# Mutational analysis of a minibinder against a WYL domain-containing protein

The target, a WYL domain-containing protein from Planctomycetota, had this sequence: MTDALKIKAKRQILLMLLNIVYPSPITIRQFYNSAIDGDPTYDETIFEKDVTYFFDKGWIEFIDNKIGGFKSFKDKVIKLSAKGKEIAEGTDVDKALEI

The starting design, a 74-residue minibinder, was: MDKEERKLRKLNRKLLKFQQEATSELQKLRNSDDPNPDDQDDLHRFIREFIRDMFKTLDEIVDEVEEEKEEEDN

Computed backbone of the complex, before any changes:
């Protein structure tokens, strides 16, 4: 029970961070460093699953500001999508509870 | 209302309020009439403090949930 609530709350906090910096893009590395600064026990594997989840939901977008070369996952640049911004701001309270 | 749903609504309301306050403070920093390199450092520090306060709020809500569970088990 408490673990499931905590997982959903961490996801919401992550989206709110992206909303606070919107429209500025950040790297996944910067995003992770901010997350562990807030919670040093945040598991890196779980963080990467949460980021992948946001991408699958369409809440974040990958931005490639460099031409050429395959980037590692943490060097990829992201920003909040318009859909993700609506979720982070809680414009629909019932939708925010489904995160 | 489901107990889990009530807790999520409480969490959502607290986080939304905190986000609104943080956005207002960030807008003041971004709209400064005299921007300088120290303002950028202040902005980054504010963002780090924001994330720390959000996780602290999460811990408080988790503690409230545990307290409610103990009362119900009585």
């Amino acid at each position: 029970m408490t673990d499931a609530l905590k997982i959903k709350a961490k996801r919401q906090i992550l989206l709110m961070l992206l909303n606070i910096v919107y429209p500025s893009p950040i790297t996944i590395r910067q995003f992770y460093n901010s997350a562990i600064d807030g919670d040093p026990t945040y598991d890196e594997t779980i963080f990467e699953k949460d980021v992948t989840y946001f991408f699958d939901k369409g809440w974040i977008e990958f931005i490639d500001n460099k031409i050429g070369g395959f980037k590692s996952f943490k060097d990829k640049v992201i920003k909040l999508s318009a859909k993700g911004k609506e979720i982070a701001e809680g414009t629909d309270v019932d939708k925010a509870l489904e995160i | 209302m489901d107990k889990e749903e009530r807790k999520l609504r409480k969490l959502n309301r607290k986080l939304l309020k905190f986000q609104q306050e943080a956005t207002s403070e960030l807008q003041k920093l971004r709209n400064s009439d005299d921007p300088n390199p120290d303002d950028q450092d202040d902005l980054h520090r504010f963002i780090r403090e924001f994330i720390r306060d959000m996780f602290k709020t999460l811990d408080e809500i988790v503690d409230e949930v545990e307290e409610e569970k103990e009362e119900e088990d009585n």

The site was largely helical, with a hydrophobic surface (target Ile13, Met16, Leu17, Ile20 and Val21) flanked by acidic residues (target Asp37 and Asp94). The binder met it with two helices, the first including positions 5 to 30 and the second positions 44 to 66.

All structures and effects were computed, not measured, by modelling each complex and comparing the predicted interfaces. Every mutation was in the binder, and each mutant was judged against the parent, the best design up to that point.

## Leucine 11 to aspartate and arginine 52 to glutamate

Predicted affinity fell, and the mutant could not be placed reliably on the target. Leu11 had packed against target Ala9, and Arg52 had formed a salt bridge with target Asp37. Acidic replacements probably suited neither a nonpolar contact nor a negatively charged partner.

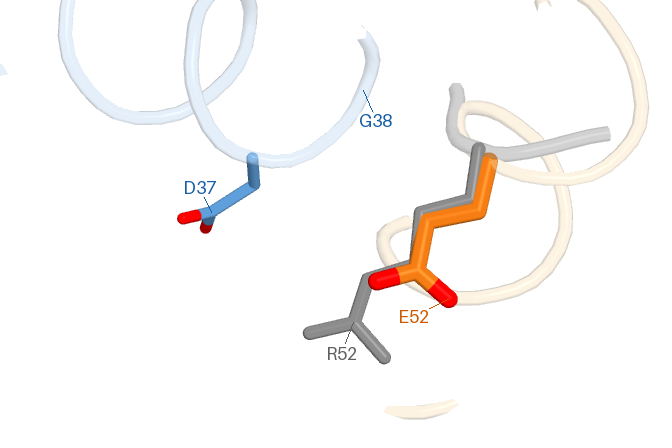
Arginine 52 to glutamate near target Asp37 and Gly38, with the old side chain gray, the new one orange and target residues blue. These views use one predicted model apiece and draw its polar contacts as dashes; the text goes by what most predictions agree on, which may be fewer bonds.

## Phenylalanine 55 to histidine and aspartate 59 to phenylalanine

Predicted affinity decreased, with the binding mode left uncertain. Phe55 had lain against target Lys10, Ile13, Gly38 and Asp39, whereas Asp59 only grazed target Lys6. The smaller, more polar histidine may have been a poor substitute for the phenyl ring.

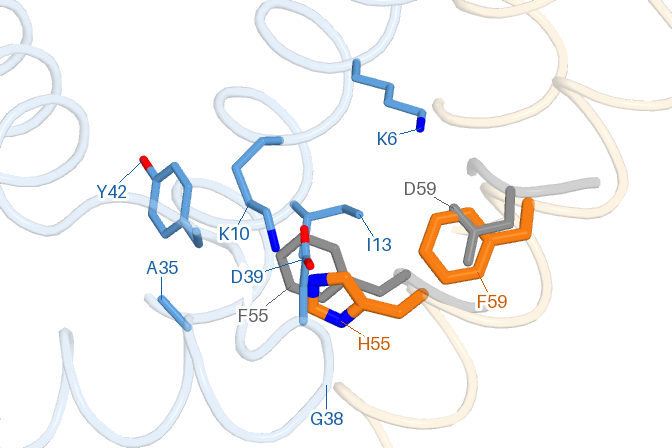
Phenylalanine 55 to histidine and aspartate 59 to phenylalanine, with target Lys6, Lys10, Ile13 and Asp39.

## Leucine 15 to methionine and glutamine 19 to alanine

Predicted affinity was essentially unchanged, and the parent was retained. Met15 kept leucine's contact with target Met16 and also reached target Gln12 and Ile13. Ala19 gave up glutamine's hydrogen bonds to target Asn19 and the backbone of Ala88, so gain and loss may have cancelled.

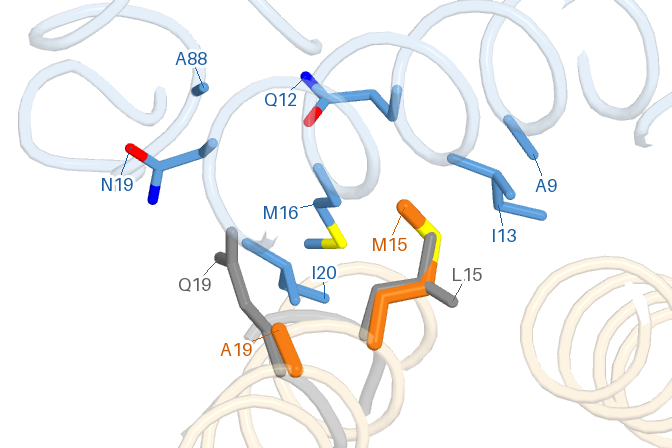
Leucine 15 to methionine and glutamine 19 to alanine, with target Gln12, Met16, Asn19 and Ala88.

## Isoleucine 51 to alanine and valine 62 to alanine

Predicted affinity rose sharply, and this mutant became the parent. Ile51 had touched target Ile13, Leu17 and Ser34, of which alanine kept only Leu17. Ala62 brushed target Met1 and Lys6, where valine had made no stable contact. Less bulk may have let the binder settle differently, since its first helix gained contacts with target Met1 and Val93, although neither mutation was tested alone.

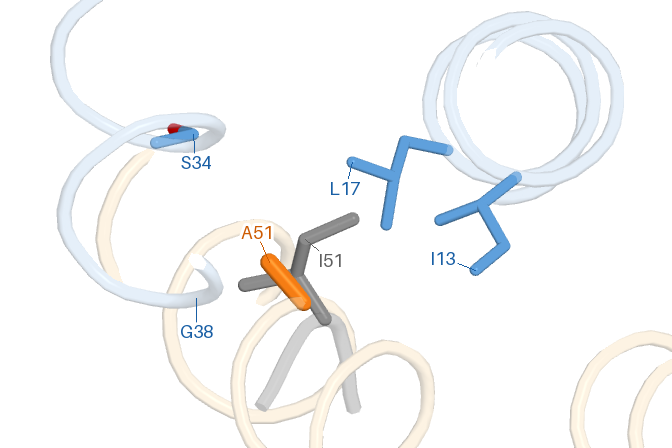
Isoleucine 51 to alanine, with target Ile13, Leu17 and Ser34.

## Leucine 16 to tyrosine and isoleucine 47 to valine

This mutant was superior by the predicted score and was carried forward. Tyr16 lay against target Met16 and Glu89, as leucine had. Val47 held target Leu17 and Val21 but no longer reached Ile26 or Ser34. The contacts alone did not explain the gain.

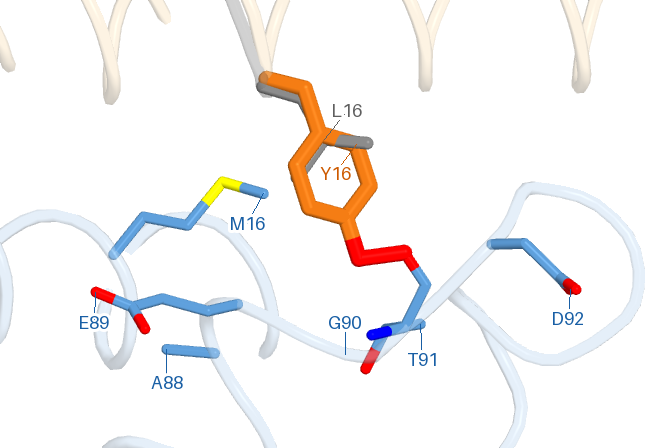
Leucine 16 to tyrosine, with target Met16, Glu89 and Gly90.

## Phenylalanine 55 to serine and glutamate 66 to tryptophan

Predicted affinity dropped steeply, and no dependable complex emerged. Serine was presumably too small to replace Phe55, whose contacts now extended to target Tyr42. Tryptophan also replaced a glutamate that had hydrogen-bonded to the backbone of target Met1.

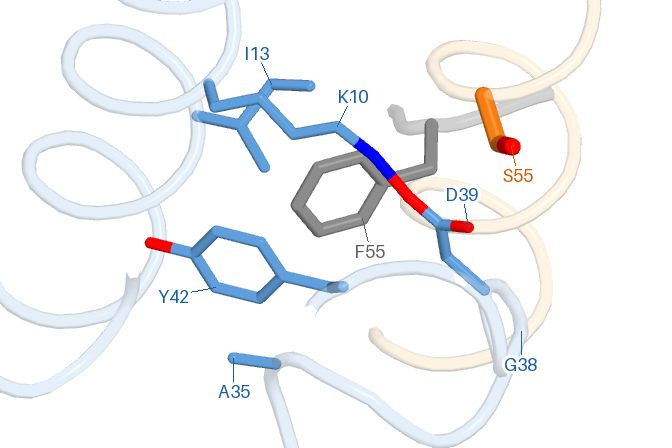
Phenylalanine 55 to serine, with target Lys10, Ile13 and Tyr42.

## Leucine 8 to tyrosine and phenylalanine 55 to methionine

A large decrease in predicted affinity followed. Tyr8 kept target Leu5 but exchanged Met1 and Leu97 for Lys8. Met55 preserved phenylalanine's contacts except for target Tyr42. Hydrophobicity without the flat ring may have been insufficient, though position 8 could equally have been responsible.

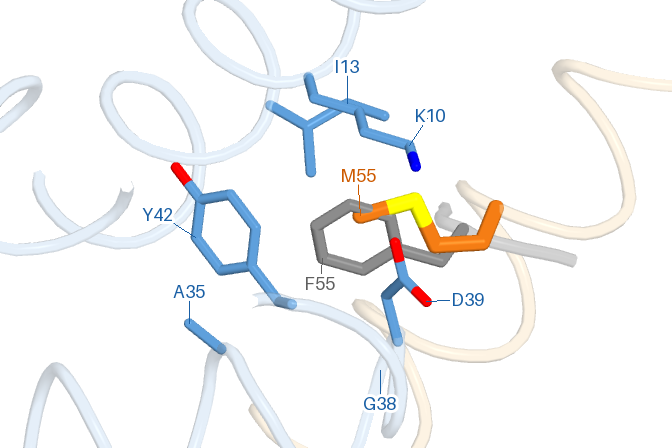
Phenylalanine 55 to methionine, with target Lys10, Ile13 and Tyr42.

## Alanine 51 to valine and glutamate 66 to isoleucine

The mutant was far inferior by the predicted score. Val51 added target Ser34 to alanine's contact with Leu17, while Ile66 lost the hydrogen bond to the backbone of target Met1. Like the original isoleucine, a branched residue at 51 may have crowded the interface, but the lost bond offered a second explanation.

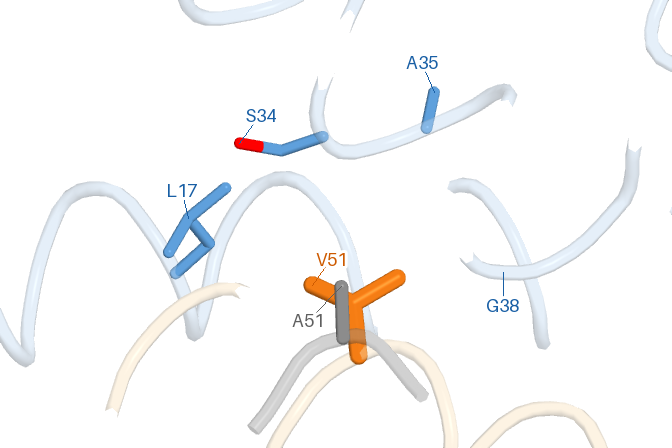
Alanine 51 to valine, with target Leu17 and Ser34.

## Phenylalanine 50 to tyrosine and isoleucine 61 to valine

Predicted affinity held roughly steady, and the parent stood. Tyr50 rested on target Ile20 as phenylalanine had, and position 61 remained in marginal contact with target Met1. Both conservative changes appeared to be tolerated.

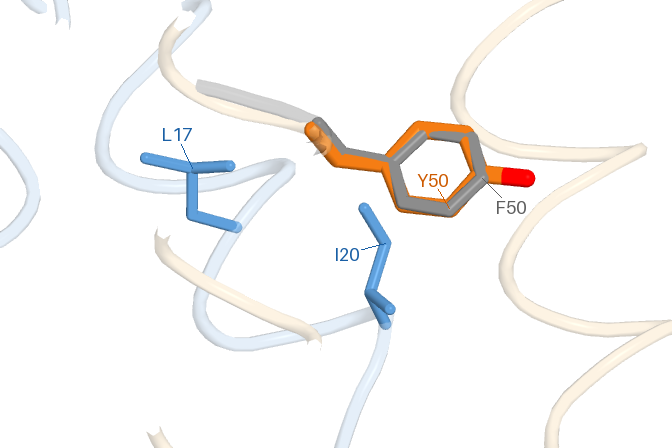
Phenylalanine 50 to tyrosine, with target Leu17 and Ile20.

## Leucine 8 to tyrosine and arginine 30 to serine

Predicted affinity fell markedly. Tyr8 lost target Met1 but reached Ala9 and Ile99 and hydrogen-bonded to the backbone of Leu97. Serine, probably too short, lost the hydrogen bonds that Arg30 had made to target Ser24 and the backbone of Tyr22. Tyrosine at 8 had now accompanied a large loss with two different partner mutations.

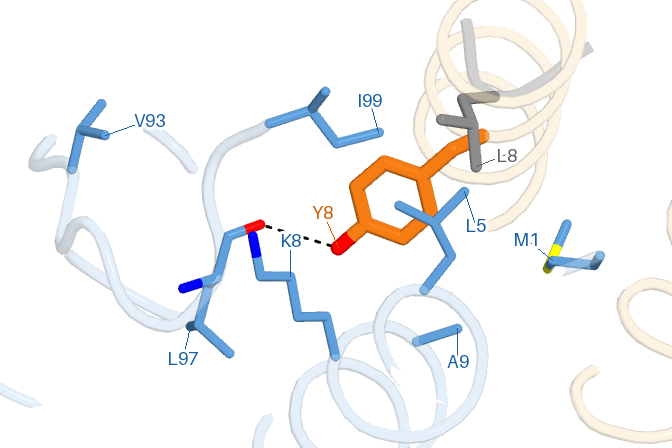
Leucine 8 to tyrosine, with target Met1, Leu5, Leu97 and Ile99.

## Alanine 22 to arginine and arginine 52 to glutamate

Predicted affinity decreased. Arg22 maintained alanine's contact with target Ile20, but Glu52 lost the salt bridge and merely skimmed target Asp37 and Gly38. Charge repulsion was a plausible cause, consistent with the earlier Glu52 mutant.

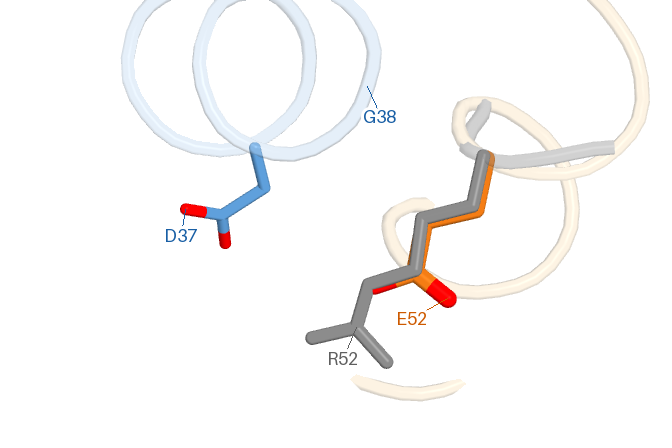
Arginine 52 to glutamate, with target Asp37 and Gly38.

## Leucine 8 to tryptophan and aspartate 38 to serine

This pair was inferior by the predicted score. Of leucine's partners, target Met1, Leu5 and Leu97, tryptophan retained only Leu5. In the binder's connecting loop, Ser38 lost only a glancing contact with target Ser24. As with tyrosine, a bulky ring seemed to fit position 8 less well than leucine.

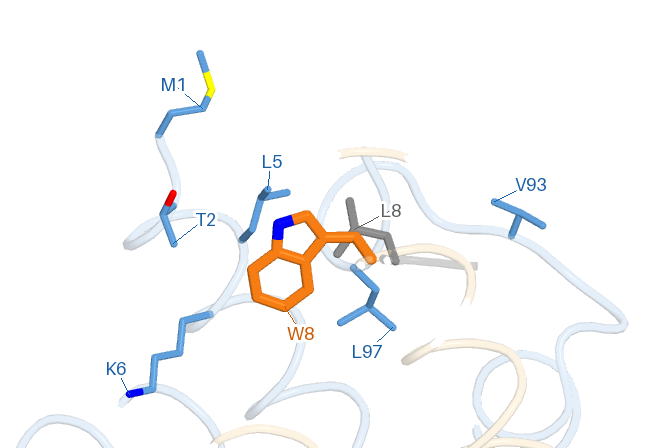
Leucine 8 to tryptophan, with target Met1, Leu5 and Leu97.

## Asparagine 12 to leucine and valine 47 to leucine

Predicted affinity declined. Position 12 switched from target Val93 to Gln12, and binder Leu8 lost target Met1 and Leu5. Leu47 added target Ser34 to valine's contacts with Leu17 and Val21. Isoleucine had also reached that serine, so extra bulk at 47 may have been unhelpful.

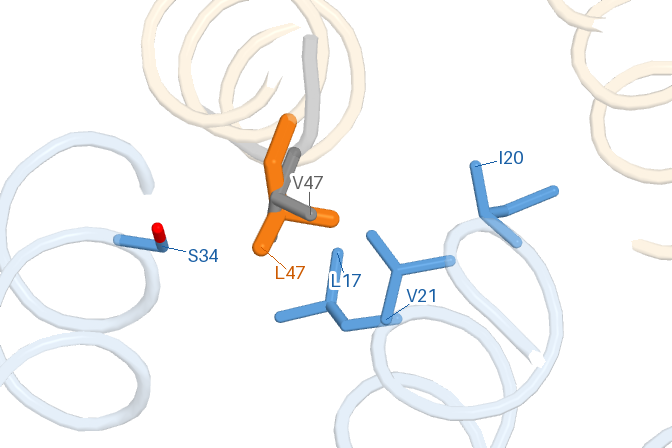
Valine 47 to leucine, with target Leu17, Val21 and Ser34.

## Threonine 23 to valine and alanine 62 to valine

The mutant had lower predicted affinity. Val23 loosened threonine's contact with target Ile20. Val62 pressed more closely than alanine on target Met1 and Lys6, while binder Glu66 lost its hydrogen bond, suggesting that the larger residue disturbed this end of the interface.

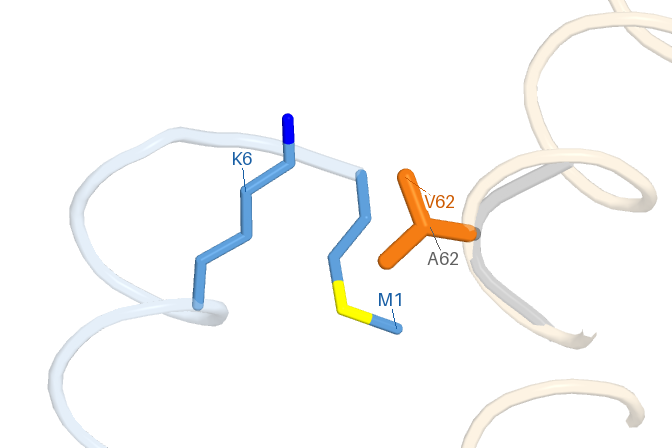
Alanine 62 to valine, with target Met1 and Lys6.

## Arginine 9 to tryptophan and phenylalanine 46 to methionine

Predicted affinity decreased substantially. Arg9 had formed a salt bridge with target Asp94, and Phe46 had covered target Ile20. Neither replacement made a lasting contact, so the loss could have been electrostatic, hydrophobic or both.

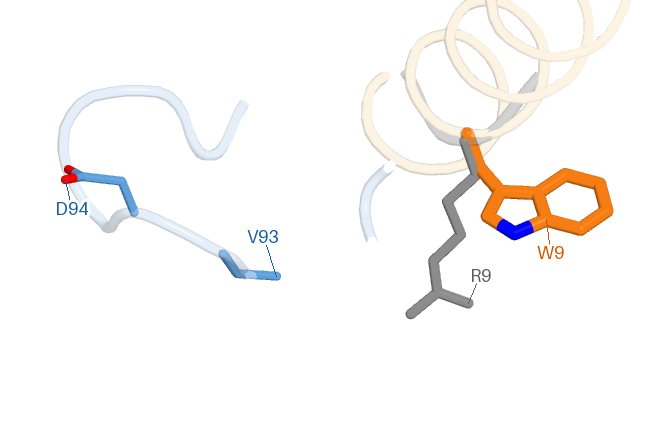
Arginine 9 to tryptophan, with target Val93 and Asp94.

## Histidine 44 to tyrosine and phenylalanine 50 to lysine

Predicted affinity increased, and the mutant replaced the parent. Tyr44 kept histidine's packing against target Gln30 and added a hydrogen bond to Asn33, plausibly through its longer reach. Lys50 only brushed target Leu17 and Ile20, giving up phenylalanine's firmer contact with Ile20. The new bond may have outweighed that loss, but the two effects were not separated.

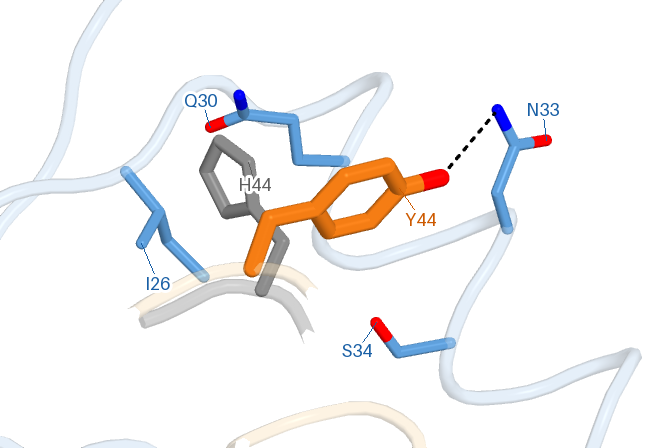
Histidine 44 to tyrosine, with target Gln30 and Asn33.

## The final design and the preferences of the target

The best design carried Tyr16, Tyr44, Val47, Lys50, Ala51 and Ala62. Its interface was modelled with confidence, and its predicted affinity far exceeded that of the starting design.

Its sequence was: MDKEERKLRKLNRKLYKFQQEATSELQKLRNSDDPNPDDQDDLYRFVREKARDMFKTLDEIADEVEEEKEEEDN

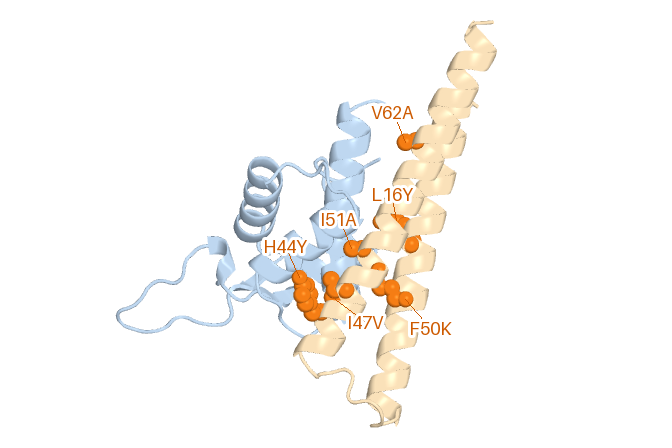
The final complex, with the target pale blue, the binder pale orange and side chains that differ from the start as orange spheres.

Because mutations came in pairs, preferences at single positions remained inferences. The predictions favored nonpolar coverage of the target's hydrophobic surface by binder Leu15, Phe46, Met54, Phe55 and Leu58, with leucine at 8 against target Met1 and Leu5 and tyrosine at 16 against target Met16 and Glu89. Small side chains were preferred at 47, 51 and 62, while position 50 did not require a ring.

Around this core, the predictions favored polar partners: binder Arg48 and Arg52 for target Asp37, Arg30 for target Ser24 and the nearby backbone, Tyr44 for target Asn33, and Glu66 for the backbone of target Met1. They argued against an acid at 52, bulky aromatics at 8, added bulk at 47, 51 or 62, the replacements tried for Phe55, and losing Arg9 together with Phe46.